# Reading an Interface on the Beta Sliding Clamp

## The surface being covered

The target is the beta sliding clamp from Bacteroidia, a member of the ring-shaped protein family that holds DNA polymerase on DNA. The patch that matters here is mostly greasy, with charge around its edges. Ala176, Val250, Leu368 and Met370 offer nonpolar surface, and Met157 and Pro371 extend it. Arg154, Arg349 and Lys373 supply positive charge. The stretch from Pro245 to Ala253 forms one side of the site.

Everything said here about structure and binding comes from computation; nothing has been measured at the bench.

Target sequence: MTFIVSSTELYSHLQQLNKVVPSKSTLPILGNFLFNVEDNILKLTASDTANTISTLLPLNNVEGNGSICIDAKRLLDILKEFGEQPITFNINTETLIVELVTQNGKFSLAGYNAEDFPQIPVLNKASNSLTISGEALLTGIQKTIFAVANDPLRPIMNGICFDMSPTEFCFVSTDAHKLVRYKRFDIKVDFTESFILGQKSANLLKSMVDKTDNNITLSFDKQNVHFKFSNGSHLVCRLTEGVYPAYNSVIPAENPNKLTIDRVELMNSIKRVSIFSNPATNLIRLQINPNHIIIDAQDYDLATSGVEQLVCSYEGEPMEIGFKSLFLMEILANHTTPTVILELSDPTRAGLVLAAEEDHSIEDTLMLIMPMKINAD

The binder is a minibinder of 70 residues, and its second and third helices, with the loop between them, cover the site.

Starting binder sequence: SRYERFEKLKERLRNLFKEVAEENGIDISDEGIDQLADLLAMFMFNAGMDDVFDEGGRKAVLNMIRKVLQ

Here is the predicted structure of the unmutated complex.
Amino acid sequence: MTFIVSSTELYSHLQQLNKVVPSKSTLPILGNFLFNVEDNILKLTASDTANTISTLLPLNNVEGNGSICIDAKRLLDILKEFGEQPITFNINTETLIVELVTQNGKFSLAGYNAEDFPQIPVLNKASNSLTISGEALLTGIQKTIFAVANDPLRPIMNGICFDMSPTEFCFVSTDAHKLVRYKRFDIKVDFTESFILGQKSANLLKSMVDKTDNNITLSFDKQNVHFKFSNGSHLVCRLTEGVYPAYNSVIPAENPNKLTIDRVELMNSIKRVSIFSNPATNLIRLQINPNHIIIDAQDYDLATSGVEQLVCSYEGEPMEIGFKSLFLMEILANHTTPTVILELSDPTRAGLVLAAEEDHSIEDTLMLIMPMKINAD
Amino acid sequence: SRYERFEKLKERLRNLFKEVAEENGIDISDEGIDQLADLLAMFMFNAGMDDVFDEGGRKAVLNMIRKVLQ
């Protein structure tokens, strides 16, 4: 078979696929891209067994149909050295010889039999399907991915839970220090189901989603999820087995104390003060009063300290509460509104960080943070 | 060991969940109790709060049980 393709267009597609190509694998064929040519379309596929990406590249000049595997590293290495030009691929599917004809030369490499490439998992007949916007999907991943665990003994916490029902669509993550529950009310399904998308799968998905794509199809069963994008790209991910924790049970029903404060000012103040904290704990203390907070940290071993004061609005009894600065900074960085609301109970119970300027007819962002003991001598 | 301290906390919470469920006439499976105790133990242990049980803690446990059953 023979086809002509733009060097930079092909390279762009292969860079995306390369995100899934494993650096080491017990299945050597996975070090290759799968090329399928049919009906004037080049379909490009890569896999690591657990995740499979495919993309479509329309062809103007094609003779014949066929399939071949081509070494991913070799192909990427040569393509990145070309400026924009037409490249002719001459492929003999019997000898597995791949010839690249360029403006200035000719290059030859050995391909591999396409039949050796693993097939994409097929969803069973009891699968569920929905349409989701790129904006909703991307936001759900971006709000939650920072709070996944990294614990080999608890793989169910190392991913994002998609918890879906007719009344709400939730993206949930937790590492048992912090928790994110991001709700969408504009995604309608007629089922109640959940699955766990692993961290690598979530990062691949984030890199493939176009926020302006309003017609992403999500289809899944108990073992796999399929994402089909408007541009004809496809992502298949193996799901994490198991039951996600009953996360709503750890969210306080009512925290009476409400601190309203500028998000970026709070985050930057914590960042500055935490430089002077004990490096073993990163403990910062908030002293909360009706119209101001005092943020302080101390390291007794280095005789260092920092203190700042910020303006706030606070409804509740004055209190002191400690946090690990890194966790509170992560939460503030992953909120997007100018103002946040910290809902607190007492210095030993979970705090909630909510968005102040959020349209709750569309979305609801809830982040939970566990406090630290201030007097842990 | 750290693992032993975690498992002791989990067992104390398991017993607390059982007590609170029985006191309130709530029927919850042993598996449900195990899952709630494991979840709460993770959060408490990570926060260094593995030795604090009081009346407020019993109310929080009751609320957790009720949320699972609704």

In the starting model, Phe43 of the binder sits on the greasy center, flanked by Leu39, Met42 and Ala47. Asp38, Asp51 and Asp54 pair with Arg154, Lys373 and Arg349 of the target. Met64 and Lys67, on helix 3, reach the Asn248 to Ile251 stretch. This design is our first baseline, and each trial changes one residue of the current baseline.

## Helix 2 over the greasy center, and a glance at helix 3

Trial 1 puts methionine in place of Phe43, the helix 2 residue that lies against the target's Ala176, Val250, Leu368 and Met370. What happens when the ring goes but the greasiness stays? The change is predicted to impair binding, so the baseline stands. Met43 keeps three of those neighbors but loses Leu368, and the binder's Asp54 also loses its salt bridge with Arg349. A likely reason is that a flexible, narrow chain covers this surface less well than a flat aromatic ring.

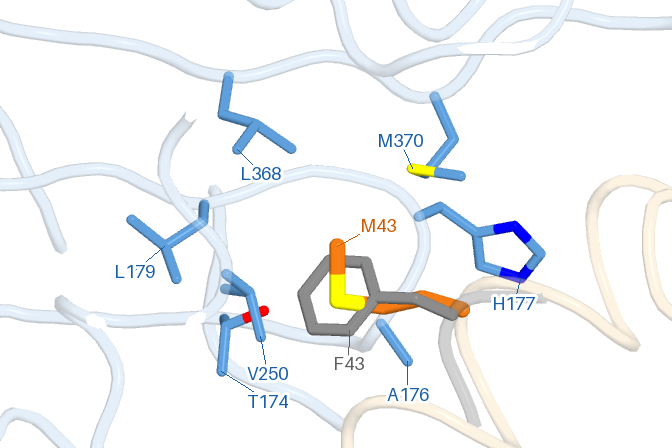
Methionine in place of the binder's Phe43, with the old side chain in gray, the new one in orange and target residues including Ala176, Val250, Leu368 and Met370 in blue. In every panel, a dashed line is a polar contact in that particular model; a bond that most other predictions lack is treated as absent in the text.

Trial 2 puts glutamate in place of Asp38, which forms a salt bridge with the target's Arg154 from helix 2. The charge is the same and the chain is slightly longer. By the model the change is neutral, and the baseline is kept. Glu38 still pairs with Arg154, which probably explains why so little shifts.

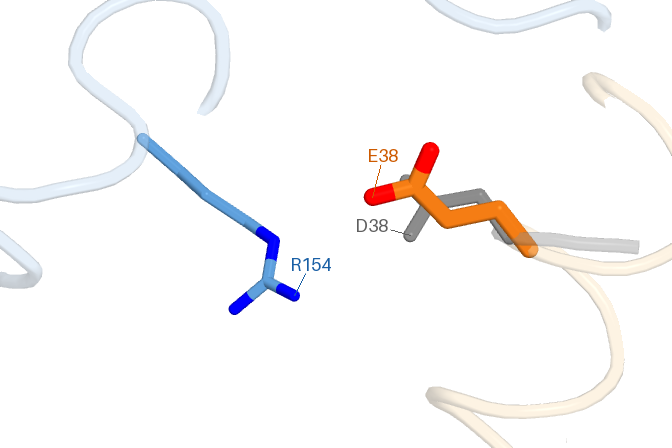
Glutamate in place of the binder's Asp38, shown with the target's Arg154.

Trial 3 moves to helix 3, with glutamate in place of Ala60. The alanine only grazes the target's Arg349, so an acid here might seem a natural partner for it. Instead, predicted affinity decreases sharply, and the baseline does not move. Glu60 has no more than a glancing contact with Arg349. Around it, Asp54 loses its salt bridge with that same arginine, Met49 loses Pro371 and Met64 loses Ser249, while Val68 gains Ser249. Perhaps the larger, charged side chain disturbs its surroundings, but the contacts don't settle the matter.

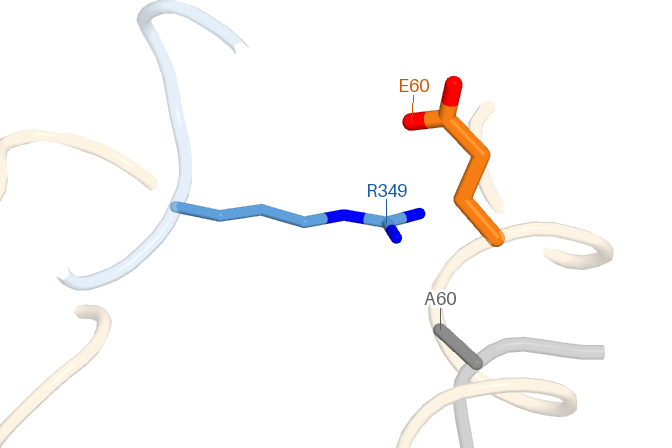
Glutamate in place of the binder's Ala60 near the target's Arg349, with the old binder laid onto the new pose.

Trial 4 returns to the greasy center, with leucine in place of Phe43, which still covers Ala176, Val250, Leu368 and Met370 in the baseline. The model rates this variant less likely to bind, and we carry on with phenylalanine. Leu43 picks up His177 but gives up Leu368. Elsewhere, Asp38 loses its salt bridge with Arg154 and Lys67 loses Ser249, despite a few new greasy contacts from Leu39, Leu40 and Met42. The smaller side chain, with no ring, may simply fill this spot less fully.

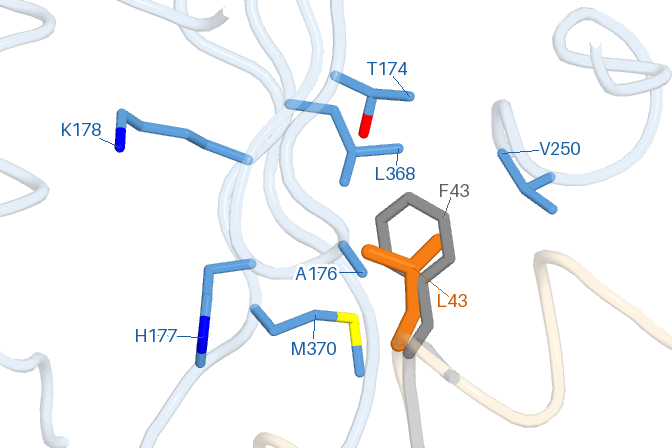
Leucine in place of the binder's Phe43, shown with target residues including Ala176, His177, Val250, Leu368 and Met370.

Trial 5 takes the neighboring residue, with glutamine in place of Met42. The methionine lies against Arg154 and Met157 of the target. The change is predicted to be deleterious, and the baseline holds. Gln42 gains a hydrogen bond to Arg154 but no longer touches Met157, and Asp51 loses its salt bridge with Lys373. One reading is that a polar side chain is a poor match for the greasy Met157, and that the new hydrogen bond doesn't make up the difference.

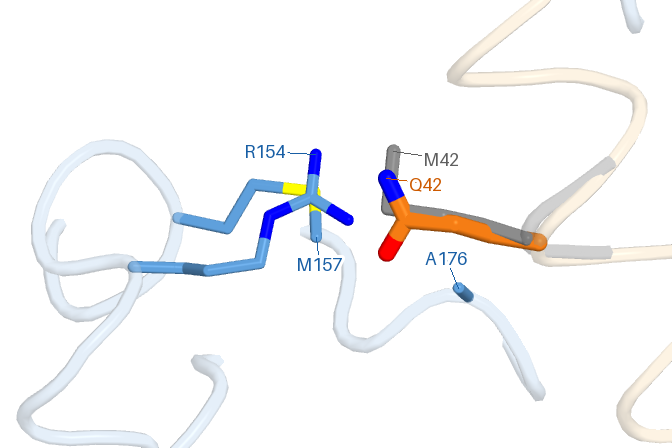
Glutamine in place of the binder's Met42, shown with the target's Arg154, Met157 and Ala176.

Trial 6 puts histidine in place of Phe43, whose neighbors are again Ala176, Val250, Leu368 and Met370. This time the side chain keeps an aromatic ring, though a smaller and more polar one. Predicted binding suffers a large loss, and phenylalanine stays in the baseline. The model cannot place this variant reliably on the target, so there are no new contacts to interpret. The polarity of histidine in such greasy surroundings is a plausible cause.

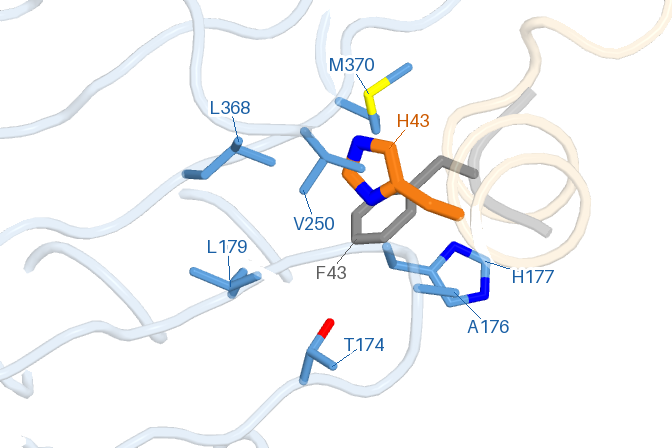
Histidine in place of the binder's Phe43, with the variant laid onto the earlier design's pose beside target residues including Ala176, Val250, Leu368 and Met370.

## Helix 3 beside the Asn248 to Ala253 stretch, and the loop

Trial 7 puts histidine in place of Asn63, a helix 3 residue with no steady contact to the target. Can a quiet position be given a job? The change is predicted to improve binding, and it is carried forward: the baseline now has His63. The new side chain makes a hydrogen bond to the backbone of the target's Ile251 and rests against Ala253. Lys67 gives up its own hydrogen bonds to the backbone of Asn248 and Ile251, though it now lies against Asn248. The gain plausibly comes from histidine being able to hydrogen-bond and also offer a ring to a small greasy neighbor.

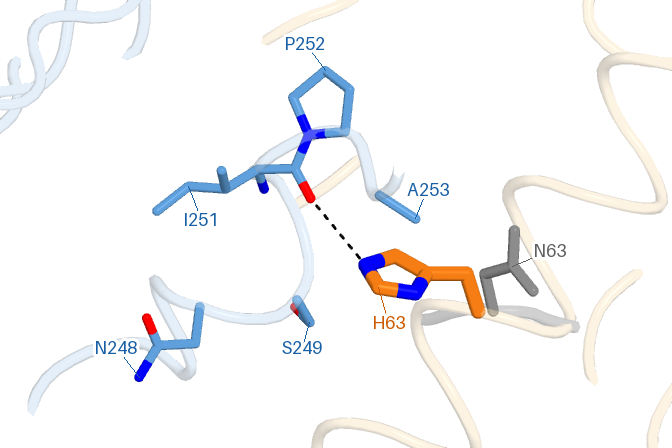
Histidine in place of the binder's Asn63, shown with the target's Asn248, Ser249, Ile251, Pro252 and Ala253.

Trial 8 goes to the loop, with glutamate in place of Met49. The methionine covers Thr348, Pro371, Met372 and Lys373 of the target, a mix of greasy and charged surface. Predicted affinity decreases, so Met49 remains. Glu49 has only slight contact with Thr348 and Lys373, and none with Pro371 or Met372. An acid near a lysine sounds promising, but no salt bridge appears in the model, and the lost greasy contact is the likelier explanation.

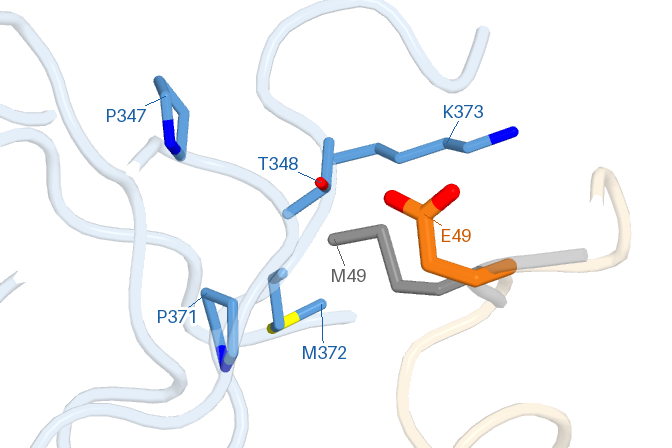
Glutamate in place of the binder's Met49, shown with the target's Pro347, Thr348, Pro371, Met372 and Lys373.

## Around the edges of both helices

Trial 9 puts methionine in place of Leu39, the helix 2 residue that sits against Pro245, Ala246 and Val250 of the target. Both side chains are greasy, and they are similar in size. The model expects weaker binding, and the baseline is unchanged. Yet Met39 keeps all three contacts and adds Tyr247. The contacts don't explain this result.

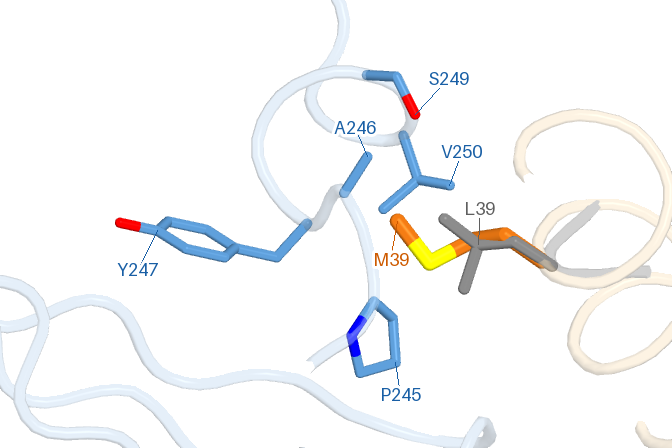
Methionine in place of the binder's Leu39, shown with the target's Pro245, Ala246, Tyr247, Ser249 and Val250.

Trial 10 puts leucine in place of Gly57, at the edge of the interface on helix 3, where the glycine just brushes Arg349 of the target. The change is predicted to be beneficial, and the baseline now carries Leu57 along with His63. Leu57 itself touches Arg349 no more than the glycine did. The one new contact is made elsewhere, by the loop residue Val52 against Thr348. That is too little to account for the gain, so its cause stays open.

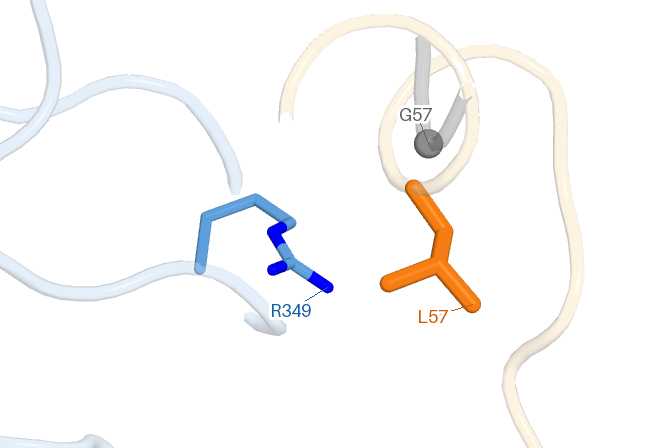
Leucine in place of the binder's Gly57, shown with the target's Arg349.

Trial 11 puts threonine in place of Lys67, which lies against Asn248 and Ser249 from helix 3. Threonine is shorter and carries no charge. The prediction is neutral, and the baseline keeps its lysine. Thr67 touches the same two residues, which suggests that the positive charge matters little here.

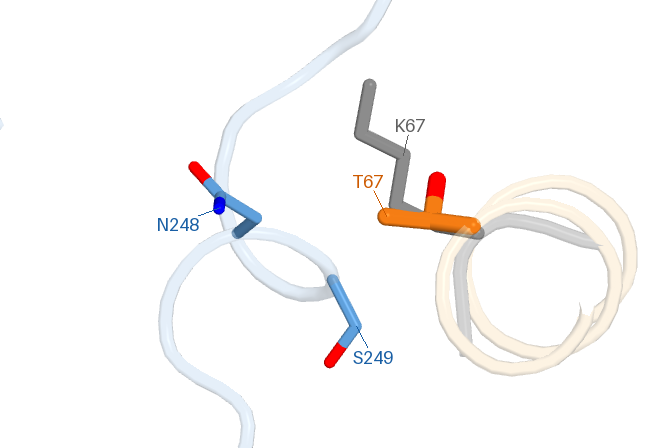
Threonine in place of the binder's Lys67, shown with the target's Asn248 and Ser249.

Trial 12 puts tyrosine in place of Leu36, a helix 2 residue with only a passing contact to Ser249 of the target. A bigger aromatic side chain could reach further. According to the model, this variant is far less likely to bind, and it is set aside. Tyr36 does reach further, settling against Ala246 and Ser249. But Asp38 loses its salt bridge with Arg154, His63 its hydrogen bond to Ile251, and Lys67 its contact with Ser249, while Asp54 ends up near Asp346, a like charge. The bulk of tyrosine may well force these shifts.

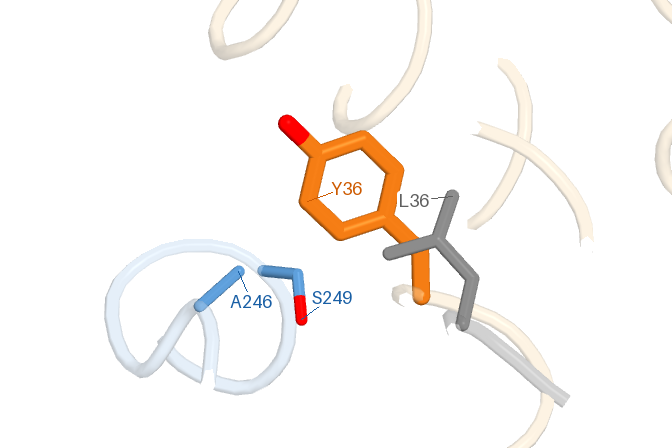
Tyrosine in place of the binder's Leu36, shown with the target's Ala246 and Ser249.

Trial 13 puts glutamine in place of Leu57, which makes only a slight contact with the target's Arg349. It asks whether this position needs a greasy side chain. Predicted binding is about the same, and leucine stays. Gln57 has the same slight contact, so polarity seems to matter little at this edge.

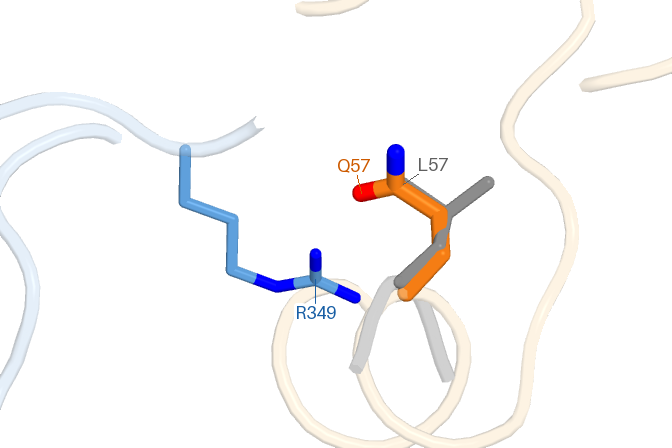
Glutamine in place of the binder's Leu57, shown with the target's Arg349.

Trial 14 puts leucine in place of Ala47, the small helix 2 residue resting on Met370 of the target. Would more greasy surface help? Predicted affinity drops by a large margin, and the alanine is retained. Leu47 keeps Met370 and adds Pro371, but the neighboring Asn46 loses its hydrogen bond to the backbone of Ala176. A likely reason is that there is little room here for a larger side chain.

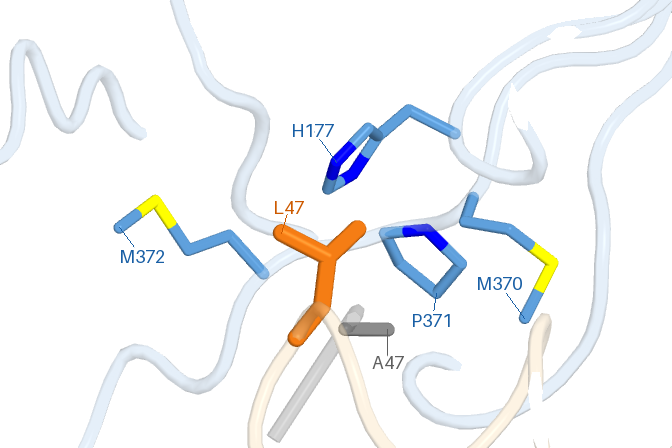
Leucine in place of the binder's Ala47, shown with the target's His177, Met370, Pro371 and Met372.

Trial 15 puts serine in place of Asn46, whose side chain hydrogen-bonds to the backbone of the target's Ala176 and lies against His177. The change is predicted to be neutral, and the baseline stays put. Ser46 loses the hydrogen bond but touches both Ala176 and His177. Being small and polar may be enough at this position.

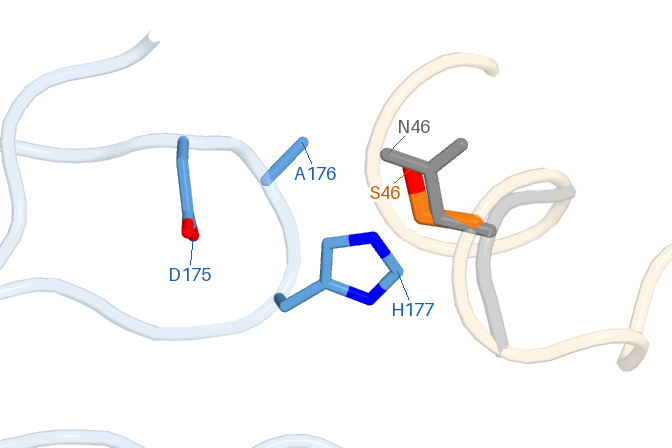
Serine in place of the binder's Asn46, shown with the target's Asp175, Ala176 and His177.

Trial 16 puts valine in place of Ala60, which just grazes the target's Arg349 from helix 3. Valine is a little larger and still uncharged. The model sees no real difference, and alanine is kept. Val60 makes the same faint contact, so a modest increase in size appears to be tolerated.

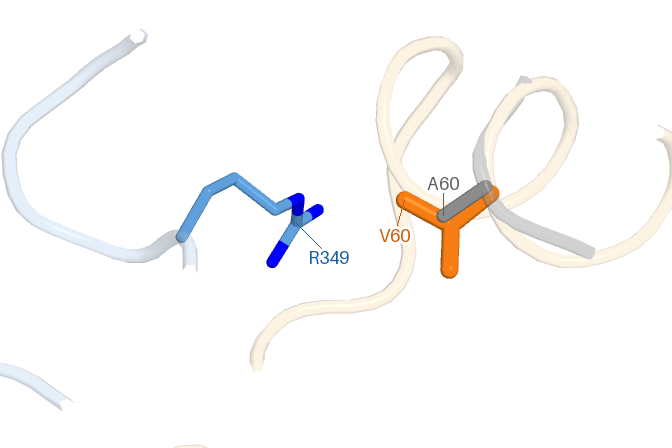
Valine in place of the binder's Ala60, shown with the target's Arg349.

## The whole interface, and what this target wants

The best design is therefore the starting binder with two changes, histidine in place of Asn63 and leucine in place of Gly57. Together they are predicted to improve binding by a large margin over the start.

Final binder sequence: SRYERFEKLKERLRNLFKEVAEENGIDISDEGIDQLADLLAMFMFNAGMDDVFDEGLRKAVLHMIRKVLQ

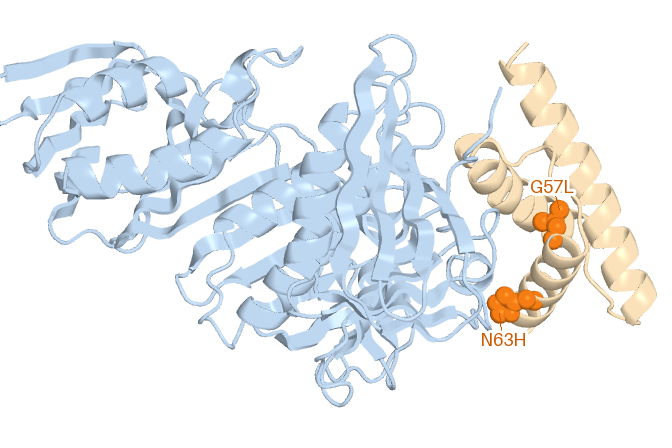
The whole final complex, with the target in pale blue, the binder in pale orange and the side chains that differ from the start as orange spheres.

What do the predictions favor? At the greasy center, formed by the target's Ala176, Val250, Leu368 and Met370, they favor phenylalanine at position 43. Methionine, leucine and histidine all do worse there, so neither greasiness nor a ring seems sufficient alone. Beside it, they favor greasy side chains at Met42 and Leu39, though each rests on a single trial and the preference for leucine at 39 is unexplained. Ala47 is best left small, since leucine costs a great deal.

Around the rim, an acid at position 38 suits Arg154, and aspartate and glutamate serve equally well. In the loop, Met49 does better than glutamate against Pro371 and Met372, even with Lys373 close by.

On helix 3, histidine at 63 is favored for reaching Ile251 and Ala253. Position 57 prefers leucine to glycine, and glutamine matches leucine, for reasons the contacts leave open. Positions 46 and 67 are forgiving in the one change tried at each.

The things to avoid are polar side chains over the greasy surface, bulk at positions 36 and 47, and glutamate at position 60, where valine is tolerated. A new contact is not a gain in itself: several variants here add one and are still predicted to bind less well.